# Predicted effects of nanobody mutations on binding to a Colwelliaceae orphan protein

The target was an orphan protein from Colwelliaceae.

Target sequence: MLANLFKQSPLLDDATKNWILDTFAWALTEFDLSVFKNDAQLILPIYEFYPGKVNSIEEMAQSVFENTIKYAGMAHWPIKLVAPNEYRSTEMAKLSFKDGMRGNNSQVFSNDFSENNHTEILVSYNPSQINQPQDLVASFAQAFASILVAQRGELPPGGEEFVPQAVDLLACFMGFGVMFANTAYQFKGGCGSCYNKYANRQVALPEQEMLYCLALFATLKNIPVKHVTYHLKSHLRSDYKKAAKELKNELKQSDNQALLTAQV

Starting nanobody (VHH), numbered sequentially along the chain: EVKLVESGGGLVQPGGSLRLSCAASGFTFNIEAMGWYRQTPGKQRDLVADIIWFGYTNYGDSVKGRFTISRDNTKNTVYLQMNSLKPEDTAVYYCAAKGTDGDGYNYWGQGTQVTVSS

This is the structural model for those sequences.
Amino acid sequence: MLANLFKQSPLLDDATKNWILDTFAWALTEFDLSVFKNDAQLILPIYEFYPGKVNSIEEMAQSVFENTIKYAGMAHWPIKLVAPNEYRSTEMAKLSFKDGMRGNNSQVFSNDFSENNHTEILVSYNPSQINQPQDLVASFAQAFASILVAQRGELPPGGEEFVPQAVDLLACFMGFGVMFANTAYQFKGGCGSCYNKYANRQVALPEQEMLYCLALFATLKNIPVKHVTYHLKSHLRSDYKKAAKELKNELKQSDNQALLTAQV
Amino acid sequence: EVKLVESGGGLVQPGGSLRLSCAASGFTFNIEAMGWYRQTPGKQRDLVADIIWFGYTNYGDSVKGRFTISRDNTKNTVYLQMNSLKPEDTAVYYCAAKGTDGDGYNYWGQGTQVTVSS
């Protein structure tokens, strides 16, 4: 009884927590468990992950795009970076895959008759984000995760209504959880009347939910708490530590086969 | 906690060159940007140059074309190459770092004096 007086309440309600666990298990099942186990990294806002020198906004966007798509395991996909004024929203071409969707061993094929000029999937960037580098990375990673879900065709737990949240979770699953947690502000001023590439990404998982996803990623990958918290904004660190502690206990009690086999 | 140590300041004649160094140590895993500010007595610190973690550089208008910031990717060290120095470049030069754990530049060195005098 006295021990219960000092017990912290859970970070998330049970329904939200269970949805995250189920959706992460869905991601492990549908988006290449072996790539998660063998290749996935925690992508950090440091030069080791984004090396090189850039002298313009265009060079920066290209460099960040190339590194981000590589870390997502999608560098072989027909995804093209275009300038903001060249972006056109079009129907996404249907692709075929061999040996998974992501990673060094997977192959991607177009199914249409214009095989000499594959129908490319276009992404663009917000030029204002030169001083918001984590937002730029998160925007690309969200786009890549959205493309993954669209091409897979398997809906997340809860169905089509939960696709935006599953896309954010999938970006964390690909290693971008630190970037997403640091940029999950609801009151950022980048979303006035512009529904174009000049706005910051639409946030589907708020800070606490993204921190829980990040803690799940890190726990499964055996990444120390300090390695994550050093790269989190100060106001996020307490909730992350709470999530990490809760997840250690949660995973000991889990009989979810995908989560159990993903642990290193 | 990040610690910043500057070196390379001194006295130089107009038209001369100096190279400043700033090494970061401690909990450097959270550094998003490093750079140089300068201050003359009675004035605010002005941005001289900085470099962001993915390699983009910014320069103050009065030094553009004369000063070059660079980074040693292996050592958490930034350099400021100062060429064609003028008397108005005389100031205390501060190394600064922007950490994830704060807003703006929240880590500062003690400063190094640069004097350009005939």

All structures and binding effects described here came from computation, and none was measured.

(1) The first trial made Asp101Pro in CDR3 of the starting nanobody, which had no reliable pose on the target and thus no assignable contacts. The mutation was predicted to weaken binding and was dropped. The variant could not be placed reliably either, so no contact explained the result, although proline may have restricted the loop unfavourably.

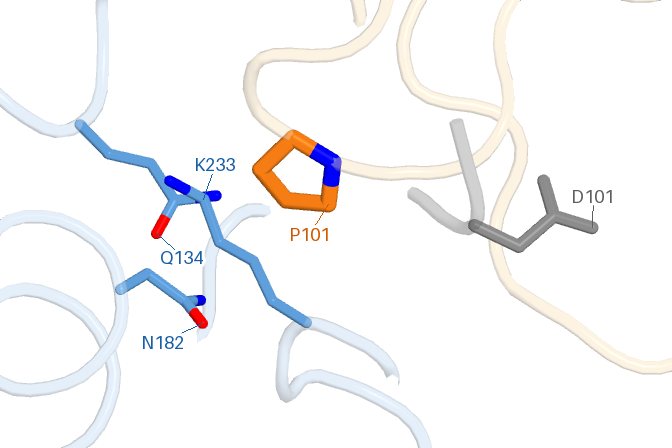
Asp101Pro, with the old binder laid onto the new pose, the old side chain in gray, the new one in orange and target Gln134, Asn182 and Lys233 in blue. The close-ups each come from a single predicted structure, whose polar contacts are dashed; the text goes by what most predictions agree on, which may be fewer bonds.

(2) Trp53Arg exchanged an aromatic CDR2 residue of the starting design, its partners likewise undefined, for a positively charged one. Weaker binding was predicted, and the starting design remained the current lead. The pose was again uncertain, leaving only the tentative inference that this position was better served by a large hydrophobic ring than by a charge.

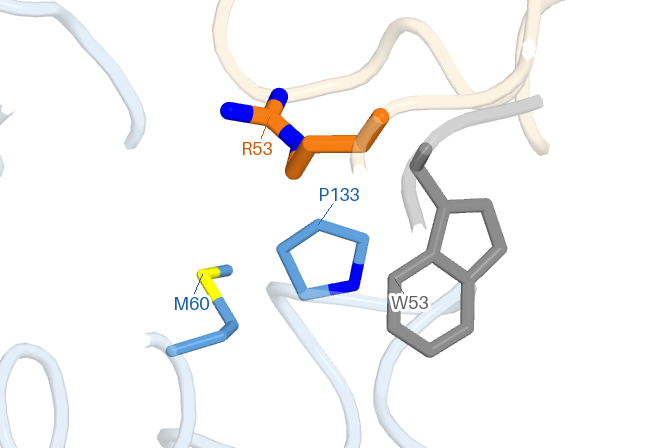
Trp53Arg, with the old binder laid onto the new pose, beside target Met60 and Pro133.

(3) Phe54Met/Asp101Ser replaced a rigid ring in CDR2 with a flexible chain and removed a negative charge from CDR3. Neither original residue had defined contacts. The pair was predicted to strengthen binding and became the current lead. In the pose that now emerged, binder Met54 lay against target Tyr50, Met60, Val64 and Pro133, while binder Ser101 made no consistent contact. Methionine may have fitted this hydrophobic patch more easily than phenylalanine, but the effects of the two mutations could not be separated.

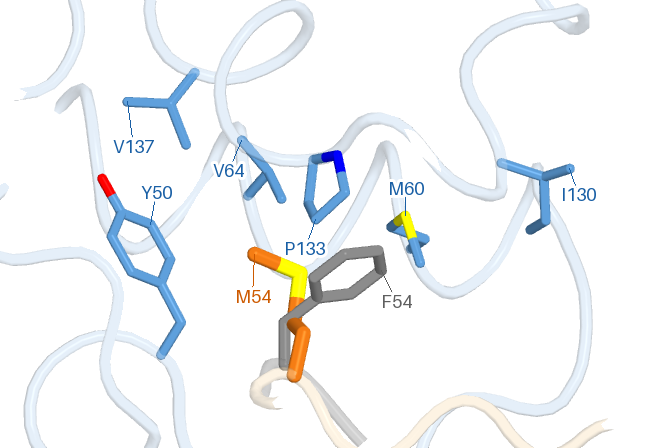
Phe54Met among target Tyr50, Met60, Val64, Ile130, Pro133 and Val137.

(4) Thr28Met/Tyr56Leu altered a CDR1 threonine that only grazed target Tyr230 and a CDR2 tyrosine that rested on target Val54, Asn55, Met60 and Ile130. Together the mutations were predicted to weaken binding, and neither was kept. The nanobody no longer had a dependable pose. Leucine plausibly covered the surface less well than the broad aromatic ring, though the new methionine may also have contributed.

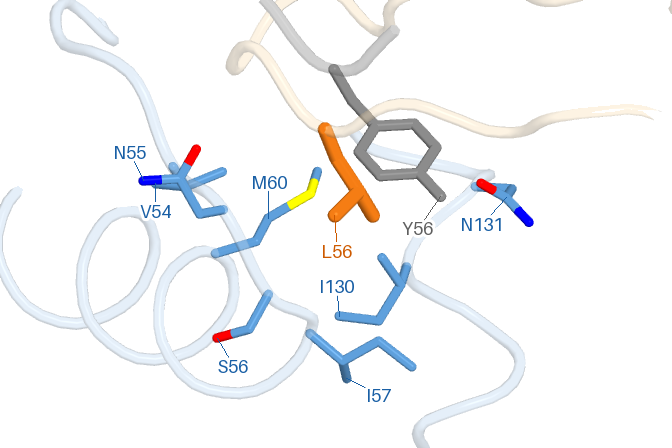
Tyr56Leu beside target Val54, Asn55, Ser56, Met60 and Ile130.

(5) Thr100Ile changed a CDR3 residue that lay against target Lys233. This mutation was predicted to strengthen binding and was carried forward. Isoleucine retained the contact and also reached target His231 and Leu232. It shares threonine's branched shape but is larger and wholly nonpolar, which probably let it fit more fully against this target loop.

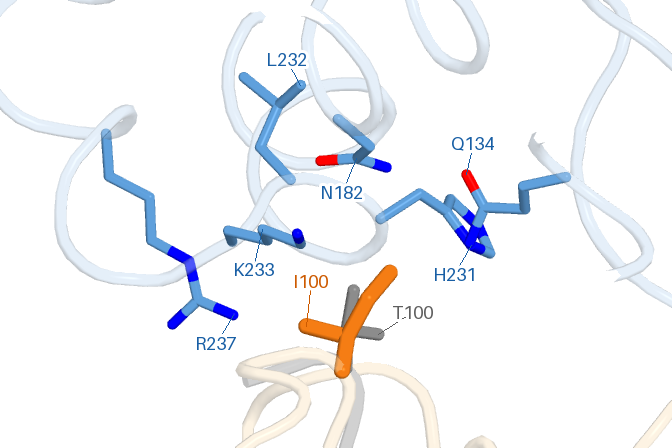
Thr100Ile with target His231, Leu232, Lys233 and Arg237.

(6) Met54Thr shortened the binder side chain that touched target Tyr50, Met60, Val64 and Pro133. Binding was predicted to strengthen, making this variant the current lead. Threonine kept only the Met60 and Pro133 contacts, but the interface changed around it. Binder Gly55 formed a backbone hydrogen bond with the main chain of target Val54, binder Trp53 reached target Met179, and binder Glu32 hydrogen-bonded to target Gln134. A hydrogen bond from binder Asn58 to target Asn131 was lost. Less hydrophobic bulk at position 54 may have allowed CDR2 to settle more favourably.

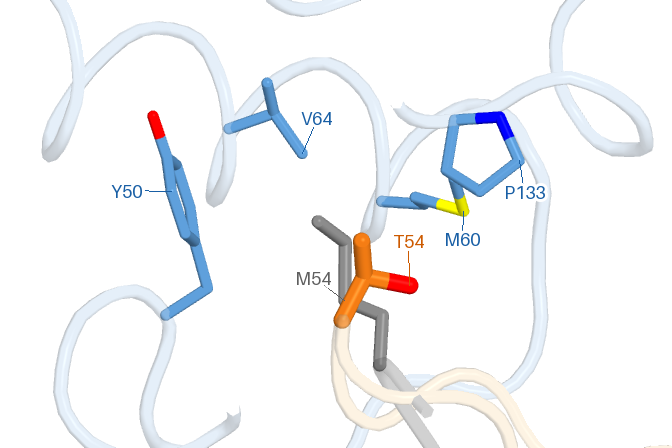
Met54Thr beside target Tyr50, Met60, Val64 and Pro133.

(7) Thr54Val put a methyl group in place of the hydroxyl on the residue contacting target Met60 and Pro133. Predicted binding was essentially unchanged, and threonine stayed. Valine held both contacts and added target Tyr50. The two side chains have nearly the same shape, and the result suggested that neither the hydroxyl nor the extra nonpolar contact mattered much.

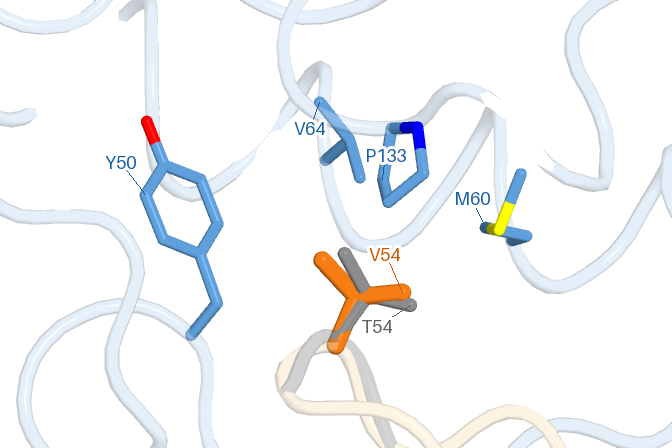
Thr54Val with target Tyr50, Met60, Val64 and Pro133.

(8) Ile100Arg introduced a positive charge where isoleucine had nestled against target His231, Leu232 and Lys233. The change was predicted to weaken binding, so isoleucine was retained. The arginine lay close to target Arg237, making repulsion between like charges a likely cause. Two hydrogen bonds also disappeared, one between the backbones of binder Asn30 and target Tyr230, the other from binder Ser101 to the backbone of target Ser234.

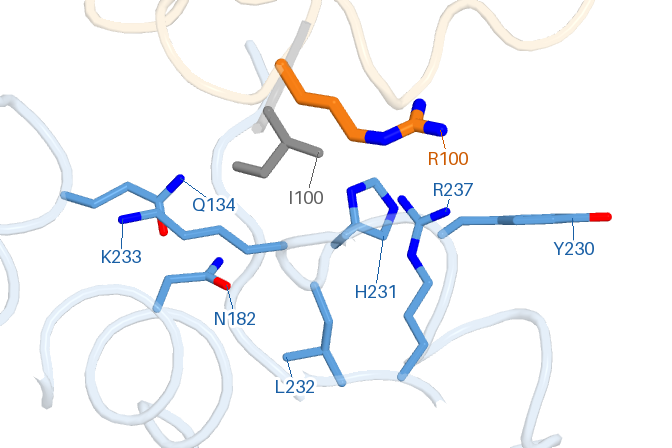
Ile100Arg among target Tyr230, His231, Leu232, Lys233 and Arg237.

(9) Tyr59His placed a smaller ring at a CDR2 position that only brushed target Lys53. No appreciable change in binding was predicted, and the current lead stood. Histidine had no persistent target contact, while binder Trp53 gained a main-chain hydrogen bond with target Tyr47 that brought no evident benefit. Position 59 probably lay too near the edge of the interface for this exchange to matter.

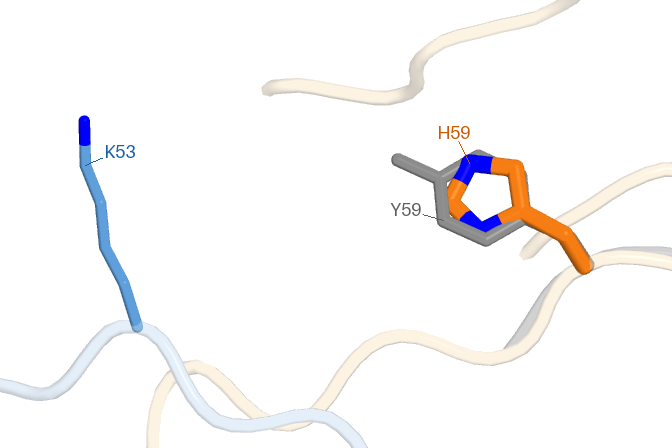
Tyr59His and target Lys53.

(10) Gly55Ser added a side chain to the CDR2 residue whose backbone was hydrogen-bonded to that of target Val54. It was predicted to weaken binding severely and was discarded. No reliable pose remained. Glycine fits tight spaces and adopts backbone angles that other residues resist, and either property may have been needed to bring the two main chains together.

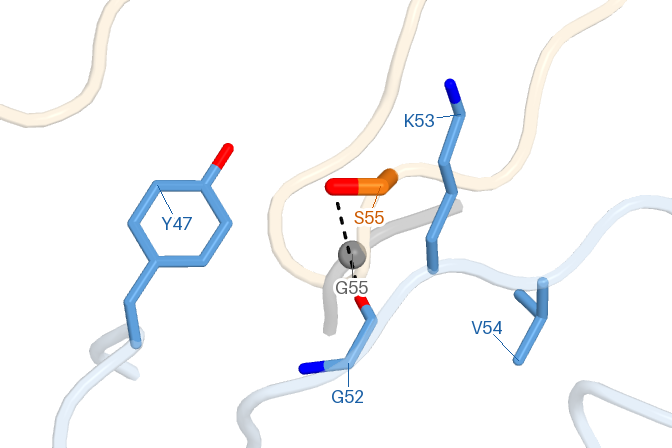
Gly55Ser beside target Tyr47, Gly52, Lys53 and Val54.

(11) Phe29Ser/Asn30Gly/Tyr56Gly/Ile100Pro involved all three CDRs. The backbone of binder Phe29 had hydrogen-bonded to target Tyr230, and binder Asn30 had bonded to the backbones of target Pro45 and Tyr230 while touching Tyr230 and His231. Binder Tyr56 had covered target Val54, Asn55, Ser56, Met60 and Ile130, and binder Ile100 had lain along target His231 to Lys233. The combination was predicted to weaken binding and was not adopted. The pose shifted, with the backbone of the new Ser29 bonding to target His231 and the new Pro100 resting on target Tyr230 and His231. Binder Gly30 scarcely reached target Ile46, and binder Gly56 only skimmed target Val54 and Met60. Binder Glu32 lost its bond to target Gln134, and binder Thr57 lost both its contact with target Lys53 and its backbone pairing with target Val54. Removing so much side-chain surface probably loosened the fit, but no single mutation could be blamed.

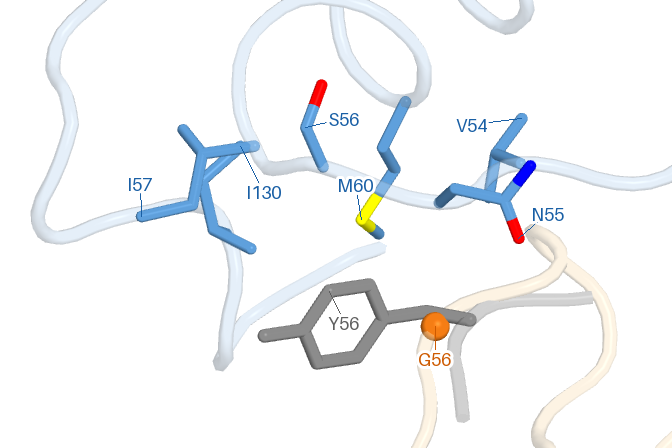
Tyr56Gly with target Val54, Asn55, Ser56, Ile57, Met60 and Ile130.

(12) Asn30Thr/Ile52Trp/Thr54Gln/Tyr56Phe changed one CDR1 and three CDR2 residues. Binder Asn30 had engaged target Pro45, Tyr230 and His231, binder Ile52 and Thr54 had both touched target Met60 and Pro133, and binder Tyr56 had covered target Val54 to Ser56, Met60 and Ile130. This set was predicted to strengthen binding and became the current lead. The new Thr30 gave up the bond to target Pro45 but kept the backbone pairing with target Tyr230, and its hydroxyl bonded to that residue's backbone and to target His231. Binder Trp52 touched only target Pro133, while binder Gln54 and Phe56 preserved their predecessors' contacts. New hydrogen bonds joined the backbone of binder Phe27 to target Tyr230, and framework Arg71 to the backbone of target Gly52. The richer hydrogen bonding offered a plausible explanation, although the gain could be assigned only to the whole set.

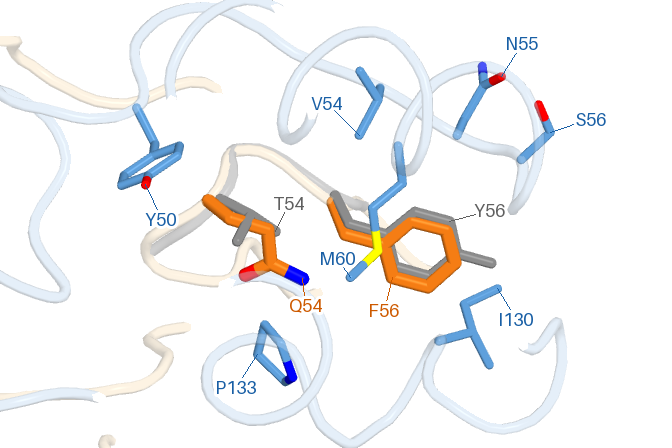
Thr54Gln/Tyr56Phe among target Tyr50, Val54, Asn55, Ser56, Met60, Ile130 and Pro133.

(13) Gln54Phe/Thr57Leu made two polar CDR2 residues hydrophobic. The glutamine had touched target Met60 and Pro133. The threonine had leaned on target Lys53 and bonded to the backbone of target Val54 through both its main chain and its hydroxyl. Binding was predicted to weaken, and both mutations were set aside. Phenylalanine added a contact with target Val54, whereas leucine kept the Lys53 contact and backbone pairing but could not supply the hydroxyl's bond. Binder Ile51 and Ile69 also lost their interactions with target Lys53, and binder Phe56 no longer touched target Met60. Crowding by the new ring, the missing hydrogen bond, or both may have been responsible.

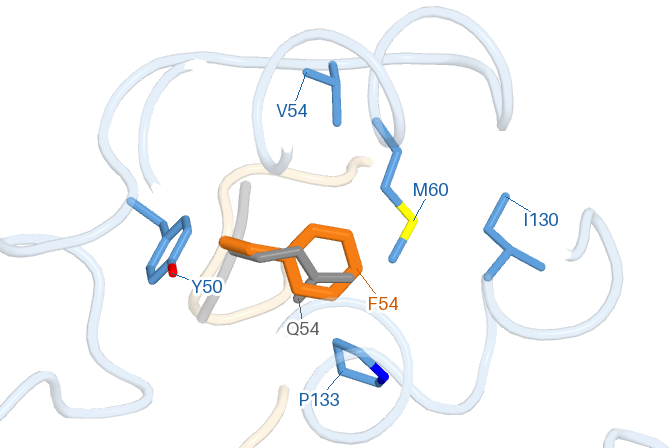
Gln54Phe beside target Tyr50, Val54, Met60, Ile130 and Pro133.

(14) Glu32Asn shortened and neutralised a CDR1 residue that, in the current lead, made only glancing contact with target Gln134. The mutation was predicted to weaken binding greatly and was rejected. The variant could not be placed reliably on the target. So slight a contact did not explain so large an effect, and the glutamate may instead have supported the loop's shape or a favourable charge balance.

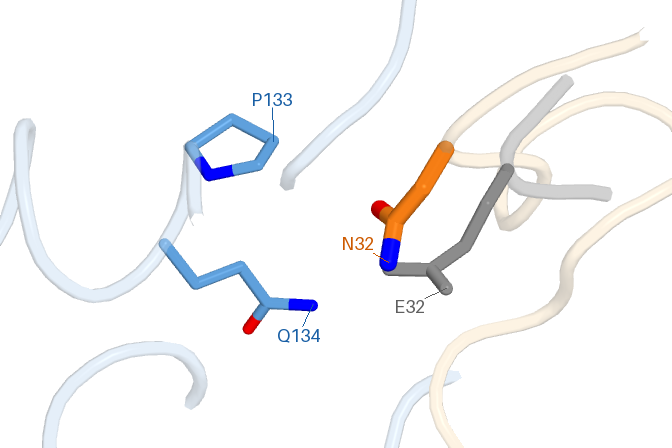
Glu32Asn with target Pro133 and Gln134.

The best design of the series was that of trial 12, which differed from the start by Asn30Thr/Ile52Trp/Phe54Gln/Tyr56Phe/Thr100Ile/Asp101Ser. It had a confidently modelled interface and was predicted to bind far more strongly than the starting nanobody.

Final sequence: EVKLVESGGGLVQPGGSLRLSCAASGFTFTIEAMGWYRQTPGKQRDLVADIWWQGFTNYGDSVKGRFTISRDNTKNTVYLQMNSLKPEDTAVYYCAAKGISGDGYNYWGQGTQVTVSS

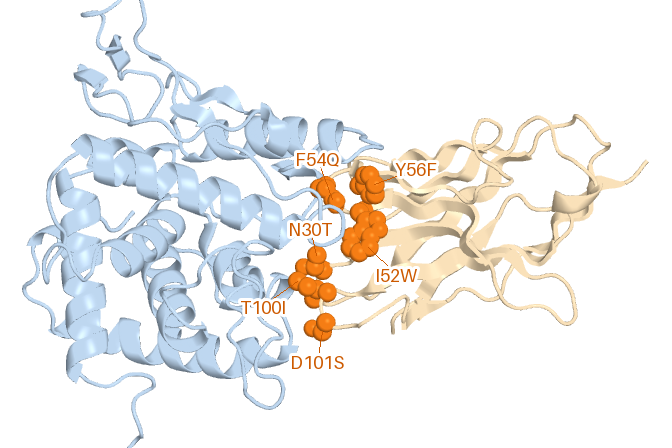
The whole final complex, with the target in pale blue, the binder in pale orange and the side chains that differ from the start as orange spheres.

Overall, the predictions favoured a binder whose CDR2 paired with the backbone of target Val54, using glycine at position 55 and, less certainly, a threonine hydroxyl at 57. Aromatic residues flanked the glycine. Binder Trp53 lay against target Pro45, Ile46, Tyr50, Pro133, Gln134 and Met179, and phenylalanine or tyrosine at 56 covered the surface around target Met60 and Ile130. Position 54 accommodated threonine, valine or glutamine, and extra hydrophobic bulk there brought no predicted benefit. Framework Ile69, Arg71 and Asn73 extended this interface over target Tyr47, Gly52 and Lys53.

Along target Tyr230 to Ser234, the predictions favoured hydrogen bonds from the CDR1 backbone and from small hydroxyl side chains at binder positions 30 and 101, with a nonpolar isoleucine at 100. They also favoured keeping binder Glu32, despite its sparse contacts. They argued against adding a side chain at 55, placing arginine at 53 or 100, or putting proline at 101, and, on the evidence of combined mutations only, against removing the aromatic ring at 56.